Designing a minibinder against an alphaproteobacterial transpeptidase

The starting design is a helical minibinder of 79 residues, and its target is a transpeptidase from Alphaproteobacteria, possibly a single domain of that protein.

Target sequence: MDENILVNRSGWLCFKNKYFKCSIGSAGLSKCKHEGDKTTPVGTFKLRNGLYRADRIPKPISVIEFNKINENDGWCDDPKDILYNKRVSLPCAASHELLWRKDQLYDLIVVIGFNDKPIIANRGSAVFLHIAEPNYKATRGCVAVSYENLLELLADITVETHLTISLKD

Starting design: MKKFIKTIKKKSKKSKIDKKFVKELIKELKKEEGKKAIKKFLKNRKNKRIFVKSLRKAARKYGDLELFNELADALSKLL

Computed backbone of the complex, before any changes:
Amino acid sequence: MDENILVNRSGWLCFKNKYFKCSIGSAGLSKCKHEGDKTTPVGTFKLRNGLYRADRIPKPISVIEFNKINENDGWCDDPKDILYNKRVSLPCAASHELLWRKDQLYDLIVVIGFNDKPIIANRGSAVFLHIAEPNYKATRGCVAVSYENLLELLADITVETHLTISLKD
Amino acid sequence: MKKFIKTIKKKSKKSKIDKKFVKELIKELKKEEGKKAIKKFLKNRKNKRIFVKSLRKAARKYGDLELFNELADALSKLL
């Protein structure tokens, strides 16, 4: 039995014979991702710890540990900075995105283990598994699924579960 | 304990988990017998799915995030 989550170029996420619609990067999948190219990286990645809006939702039930998102949390996307592709505390002079959003998209995040051991400048940053918009609008490189489906997925993974993003359908 | 597990399943299917029952779940999860029985219940993927979905609905309905977080922590340790 395949224990991995499978994401394909057509915007489907499959786990243990269940298929969930997902959004991927607007530029599709890439084996050669770079910062800002709007692609979702091809490969097999570990799932790291997650983050959640503890003011909005309960902590997910999962083998993955979840930490709360604070108002001053960012994620560094500056390829020149020593903190590239890491969570940072704001204010921060380096380029970053904000994790404390007004919409619901980052109410629940799982960090995908892309370009993080080791971190290589300009290979891409902030690749998350997060909540999709209702219309499944393409992302800037993240993988997004509905909140309900993300919760179901997270309750069903194991410590051995990896995320495979593949050009194969 | 068999009766309690049947109640978990019944309430999950009917979406009738309330805060009182969540407190009962937390109490049983502090006991070794309760941990073992609930862990066995959760090994069945269908049971886990309906239970987790029902808890999410209850948390949204009642809004007591601290209570539901305590339950989530206890349950996550059984996975």
């Amino acid at each position: 039995m395949d224990e991995n989550i499978l994401v394909n170029r057509s915007g489907w996420l499959c786990f243990k014979n269940k298929y969930f619609k997902c959004s991927i990067g607007s530029a599709g999948l890439s084996k050669c991702k770079h910062e800002g190219d709007k692609t979702t990286p091809v490969g097999t990645f570990k799932l790291r710890n997650g983050l959640y809006r503890a003011d909005r939702i309960p902590k997910p039930i999962s083998v993955i540990e979840f930490n709360k998102i604070n108002e001053n949390d960012g994620w560094c996307d500056d390829p020149k900075d020593i903190l590239y592709n890491k969570r940072v505390s704001l204010p921060c002079a380096a380029s970053h995105e904000l994790l404390w959003r007004k919409d619901q998209l980052y109410d629940l995040i799982v960090v995908i283990g892309f370009n993080d051991k080791p971190i290589i400048a300009n290979r891409g940053s902030a690749v998350f598994l997060h909540i999709a918009e209702p219309n499944y609008k393409a992302t800037r490189g993240c993988v997004a699924v509905s909140y309900e489906n993300l919760l179901e997925l997270l309750a069903d993974i194991t410590v051995e579960t990896h995320l495979t993003i593949s050009l194969k359908d | 304990m068999k009766k309690f597990i049947k109640t978990i399943k019944k309430k999950s299917k009917k979406s009738k988990i309330d805060k009182k029952f969540v407190k009962e779940l937390i109490k049983e999860l502090k006991k070794e017998e309760g941990k073992k029985a609930i862990k066995k219940f959760l090994k069945n993927r269908k049971n886990k799915r309906i239970f987790v979905k029902s808890l999410r609905k209850a948390a949204r309905k009642y809004g007591d995030l601290e209570l539901f977080n305590e339950l989530a922590d206890a349950l996550s340790k059984l996975l």

All structures and outcomes here come from computation, and none has been measured.

The binder meets the target with two helices. Helix 4 offers the positive residues R45, K48, R49 and R56 to an acidic helical stretch of the target containing E148, E152 and D156. Helix 5 and the tail run along the target loop from D55 to S62. Each trial changes the template, meaning the best design so far, and is compared with it.

1. What does A59I do in the binder's helix 4? It makes a far poorer predicted binder. The alanine rests against target P58, whereas the isoleucine variant has no reliable placement on the target. A larger, branched side chain probably cannot fit so near the rigid proline ring. The starting design remains the template.

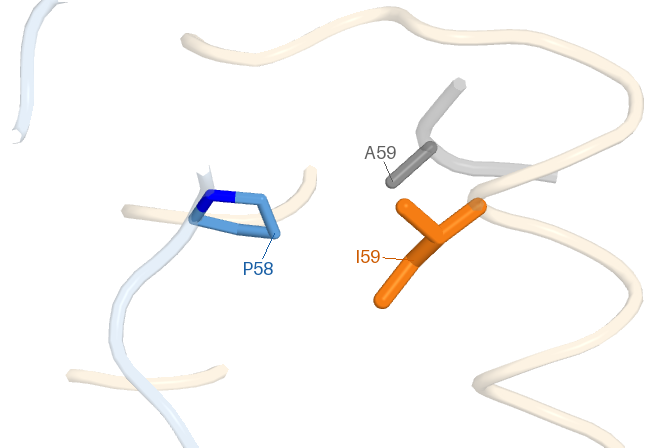
The A59I change beside target P58, with the old side chain in gray, the new one in orange and target residues in blue. Throughout, dashed lines are the polar contacts of just the one model drawn; the discussion ignores those that don't recur across predictions.

2. How does the binder fare with L55S, L65F and L79K together? The modelled interface deteriorates sharply, and the changes are dropped. In the template, L55 grazes target I61, L65 lies across target D55 to P58, and L79 covers target I61 and S62. The variant's position is uncertain. Replacing two leucines with polar residues may remove useful nonpolar surface, but no single change can be blamed.

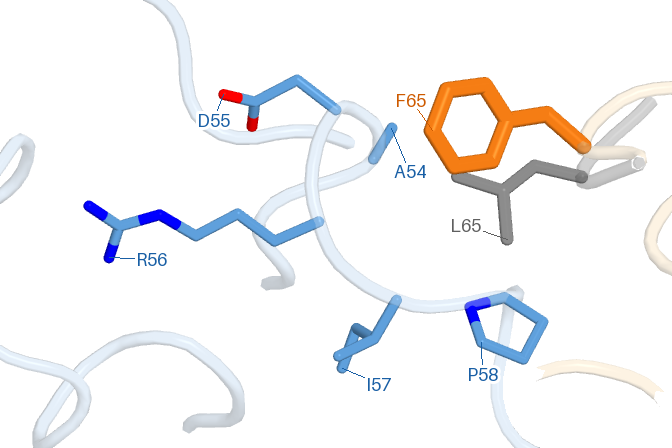
L65F near target A54 to P58, with the variant laid onto the earlier design's pose.

3. What follows from A72M in the binder's helix 5? The result is a poorer predicted binder, so alanine stays. A72 sits against target K59, and with methionine no dependable complex emerges. The longer side chain may keep the helix from lying close to the loop.

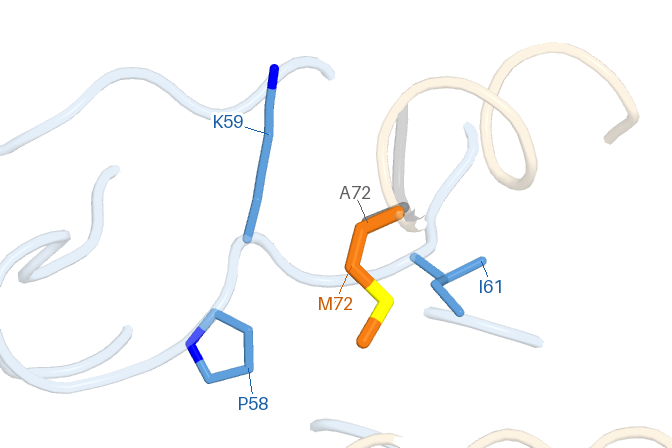
A72M with target P58, K59 and I61.

4. What happens when the binder takes R49H, N69E and D73Q? Predicted binding falls a long way, and the template stands. R49 forms a salt bridge with target E152, N69 hydrogen-bonds to the backbone of target K59, and D73 pairs with that lysine's charge. All three polar contacts are disturbed at once, and without a trustworthy pose their shares in the loss are unknown.

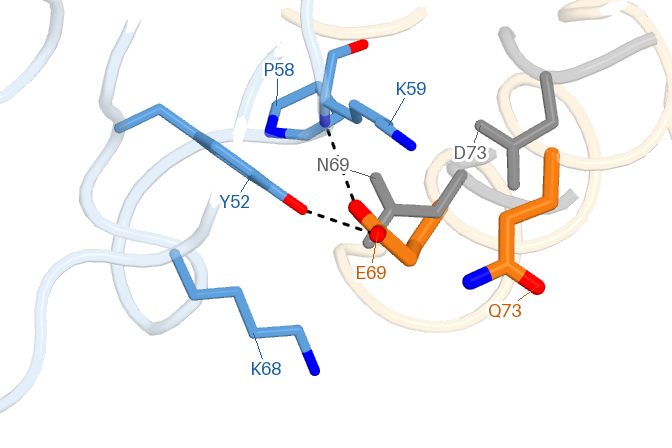
N69E and D73Q with target Y52, P58, K59 and K68.

5. And with R49N, D73Y and L75Y in the binder? This is a much poorer predicted binder and is set aside. The changes remove the charges that pair with target E152 and K59, and put a bulky ring where L75 touches target I61. The variant has no settled placement, so lost charge and crowding both remain possible explanations.

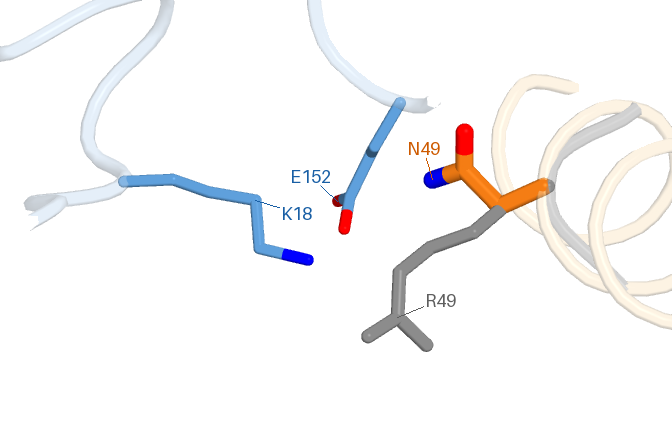
R49N near target K18 and E152, with the variant superimposed on the earlier design's pose.

6. How does K48E affect the binder? The modelled interface deteriorates badly, so lysine is retained. K48 lies against target A155, hydrogen-bonds to its backbone and forms a salt bridge with target D156. The glutamate variant cannot be placed with confidence. Its side chain cannot donate that hydrogen bond and would probably repel the aspartate, suggesting that this spot needs a positive residue.

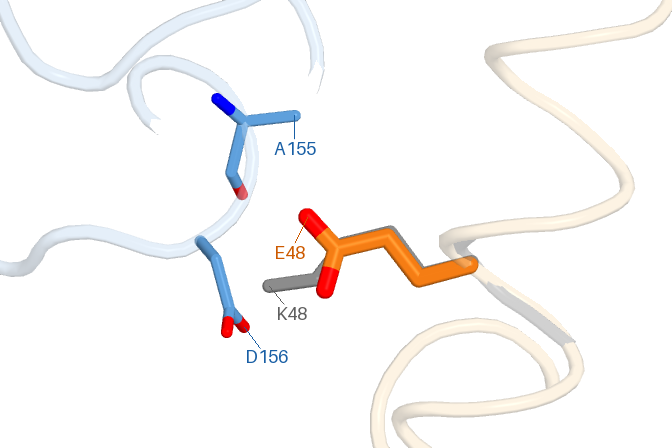
K48E near target A155 and D156, overlaid on the earlier design's pose.

7. What comes of F68P in the binder's helix 5? Predicted binding weakens, and the change is discarded. F68 only brushes target P58, so direct contact hardly explains why the variant lacks a reliable pose. Proline has no backbone amide hydrogen and may kink the helix that carries several other contacts.

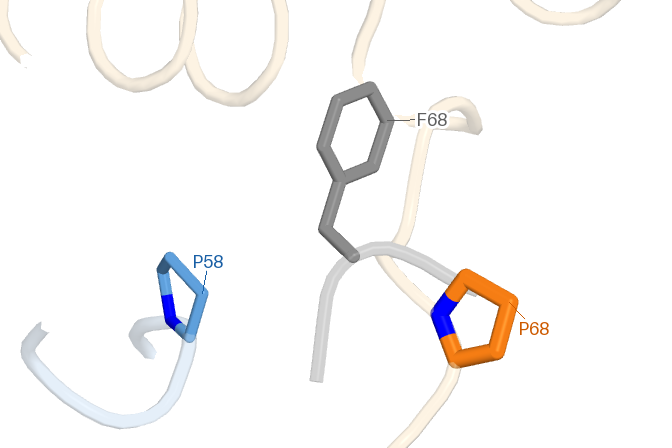
F68P near target P58, shown on the earlier design's pose.

8. What is the combined effect of V52I, F68L and L79V on the binder? They give a poorer predicted binder, leaving the template as it is. V52 lightly touches target I61 and A155, F68 skims target P58, and L79 rests on target I61 and S62. No convincing pose is found for the variant. Every replacement is still hydrophobic, so shape or helix stability may matter, though the three effects cannot be separated.

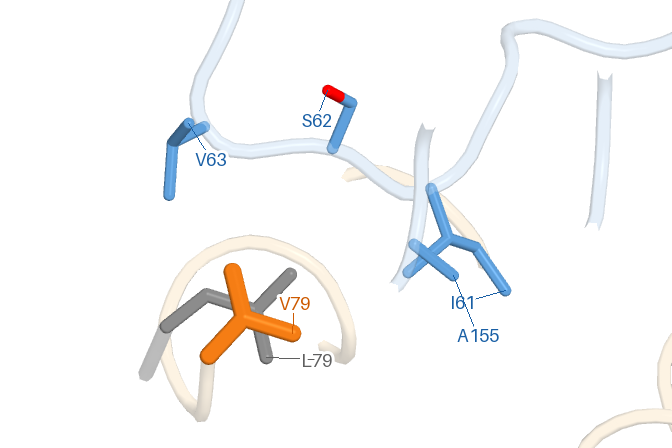
L79V with target I61, S62, V63 and A155.

9. Where does N69R leave the binder? Its modelled interface deteriorates greatly, and asparagine stays. N69 hydrogen-bonds to the backbone of target K59, while the arginine variant has no dependable position. Arginine may be too long for such a close approach, and it would bring positive charge near the lysine.

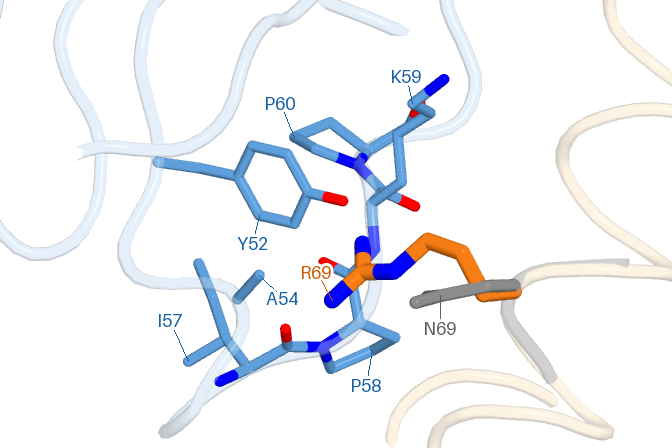
N69R near target Y52, A54 and I57 to P60, laid onto the earlier design's pose.

10. What does A59S do to the binder? The modelled interface improves, and this variant becomes the template. Serine keeps alanine's contact with target P58, and binder F68 and N69 now press on that proline too. Taken with A59I, this suggests that a small side chain lets the helices settle around the ring. No hydrogen bond from the serine to the target appears, so the advantage of its hydroxyl is unexplained.

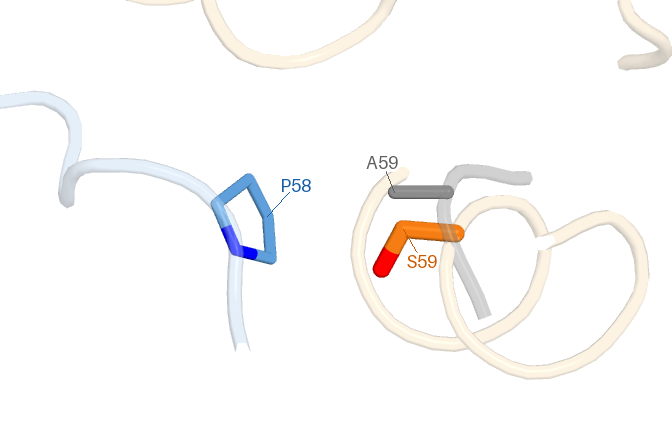
A59S beside target P58.

11. How does L79V fare alone, at the binder's last residue? It yields a far poorer predicted binder and is not kept. Leucine reaches target I61 and S62, but the valine variant's placement is uncertain. Valine is one carbon shorter and may cover this end of the loop less well. The change could also have contributed to the loss in trial 8.

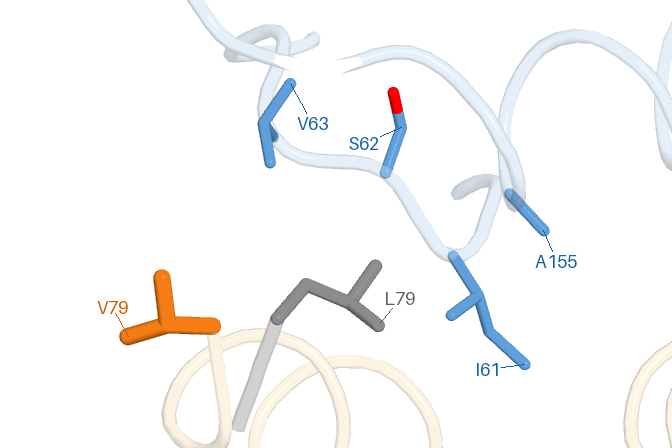
L79V near target I61, S62, V63 and A155, superimposed on the earlier design's pose.

12. What happens with N69S in the binder? The modelled interface improves greatly, so the template now carries both A59S and N69S. Serine preserves the hydrogen bond to the backbone of target K59 while giving up asparagine's contact with target P58. A shorter side chain may make that bond with less crowding, which also fits the loss with arginine.

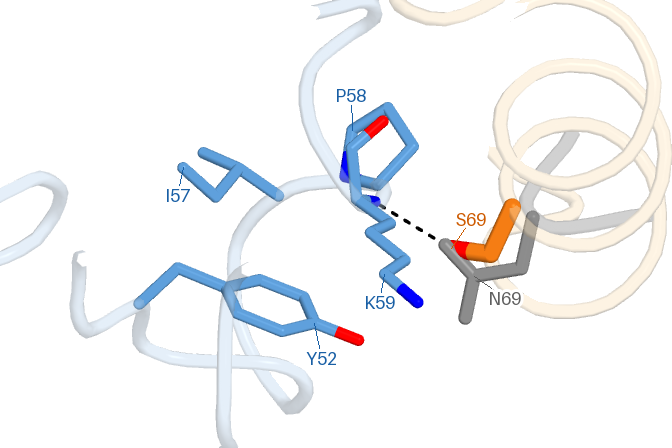
N69S with target Y52, I57, P58 and K59.

13. What is the effect of R49K on the binder? Predicted binding is about the same, and the template keeps arginine. Lysine likewise lies against target E152, forms a salt bridge with it and sits near the like charge of target K18. Both residues seem to strike a similar balance of attraction and repulsion.

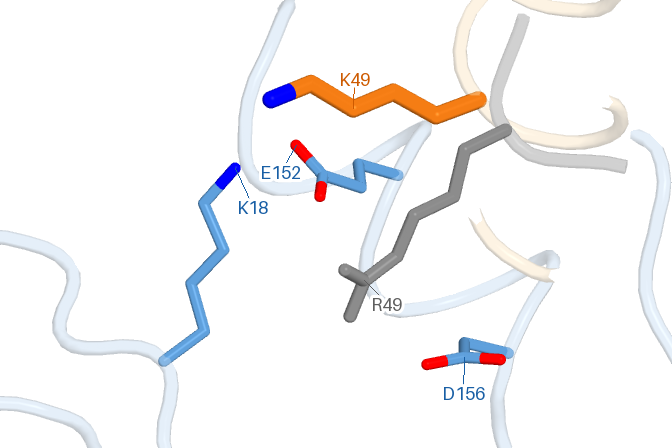
R49K with target K18, E152 and D156.

14. How does the binder respond to R49G, D73K and L75I? The modelled interface holds roughly level, and the changes are not adopted. G49 and K73 make no lasting target contact, so the salt bridges to target E152 and K59 vanish, while I75 still touches target I61. Binder K53 gains a salt bridge with target E148, and the close like-charge pairings of binder R49 with target K18 and binder R45 with target K16 disappear. These shifts may offset the losses. Neither lost bridge looks essential here, so their removal may not explain trials 4 and 5.

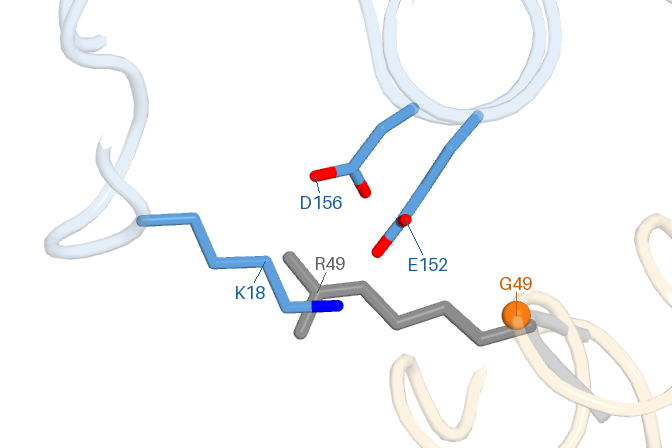
R49G with target K18, E152 and D156.

15. What does L79V do now that the binder carries S69? It again makes a poorer predicted binder, though by less than in trial 11, and leucine stays. Valine touches target S62 but loses target I61. Binder R45 also sheds its close approach to target K16, without rescuing the result. The missing hydrophobic contact supports the idea that this position needs leucine's reach.

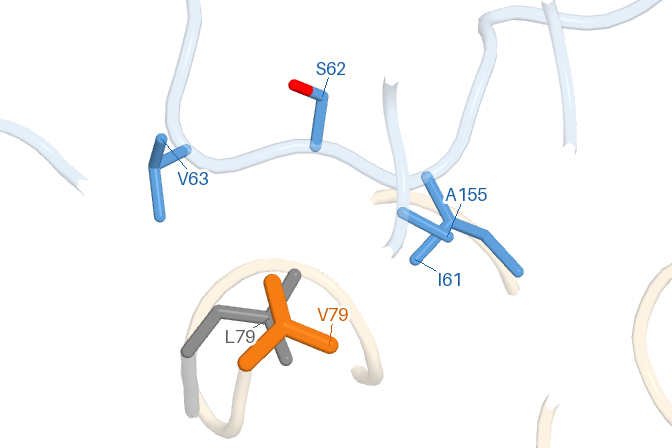
L79V alongside target I61, S62, V63 and A155.

16. What do L25M, K48R and L65F together do to the binder? The modelled interface improves, and all three enter the template. Position 25, in helix 2, has no steady target contact before or after. R48 keeps lysine's interactions with target A155 and D156, and F65 covers the same target stretch as leucine, D55 to P58.

Elsewhere, binder R45 gains a hydrogen bond to the backbone of target F15 and loses its like-charge pairing with target K16. Binder V52 now meets target L151, and the salt bridge to target E148 passes from binder R56 to K53. Arginine's broader charged group or phenylalanine's larger surface may help, but neither is tested alone. Since L65F is tolerated here, the loss in trial 2 may stem from its companion changes or the different template.

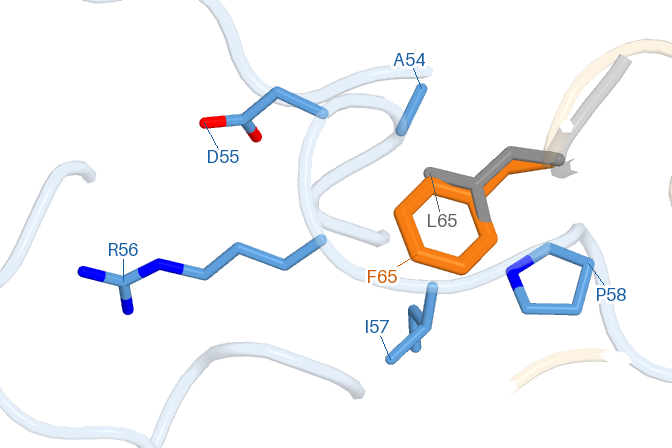
L65F with target A54 to P58.

The best design overall comes from trial 16 and carries L25M, K48R, A59S, L65F and N69S. It is a far better predicted binder than the starting design, with a confidently modelled interface.

Final design: MKKFIKTIKKKSKKSKIDKKFVKEMIKELKKEEGKKAIKKFLKNRKNRRIFVKSLRKASRKYGDFELFSELADALSKLL

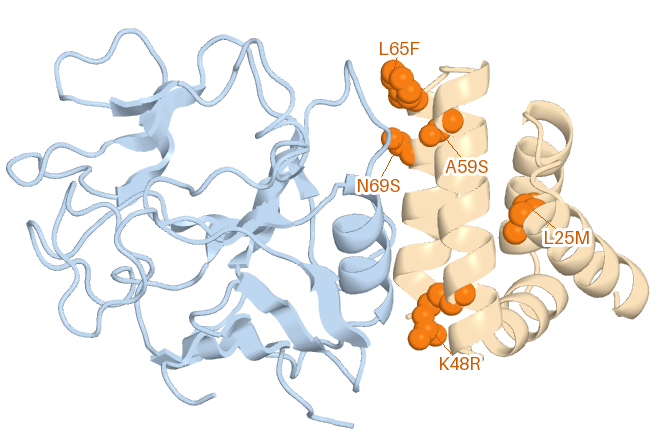
The whole final complex, with the target in pale blue, the binder in pale orange and side chains that differ from the start as orange spheres.

For this target, the predictions favor positive side chains along binder helix 4. Arginine or lysine at 48 engages target A155 and D156, supported by R45, while K53 pairs with target E148. Binder V52 and R56 supply packing around target L151. The salt bridges from binder positions 49 and 73 appear more dispensable.

Along the target loop, the predictions favor small residues where the binder comes closest: serine at 59 against target P58, serine at 69 bonding to the backbone of target K59, and alanine at 72. Larger hydrophobic residues surround them, with binder F65 and F68 at target P58, L75 on target I61, and L79 reaching target I61 to V63. They argue against bulk at binder positions 59, 69 and 72, negative charge at 48, proline at 68 and shortening L79 to valine.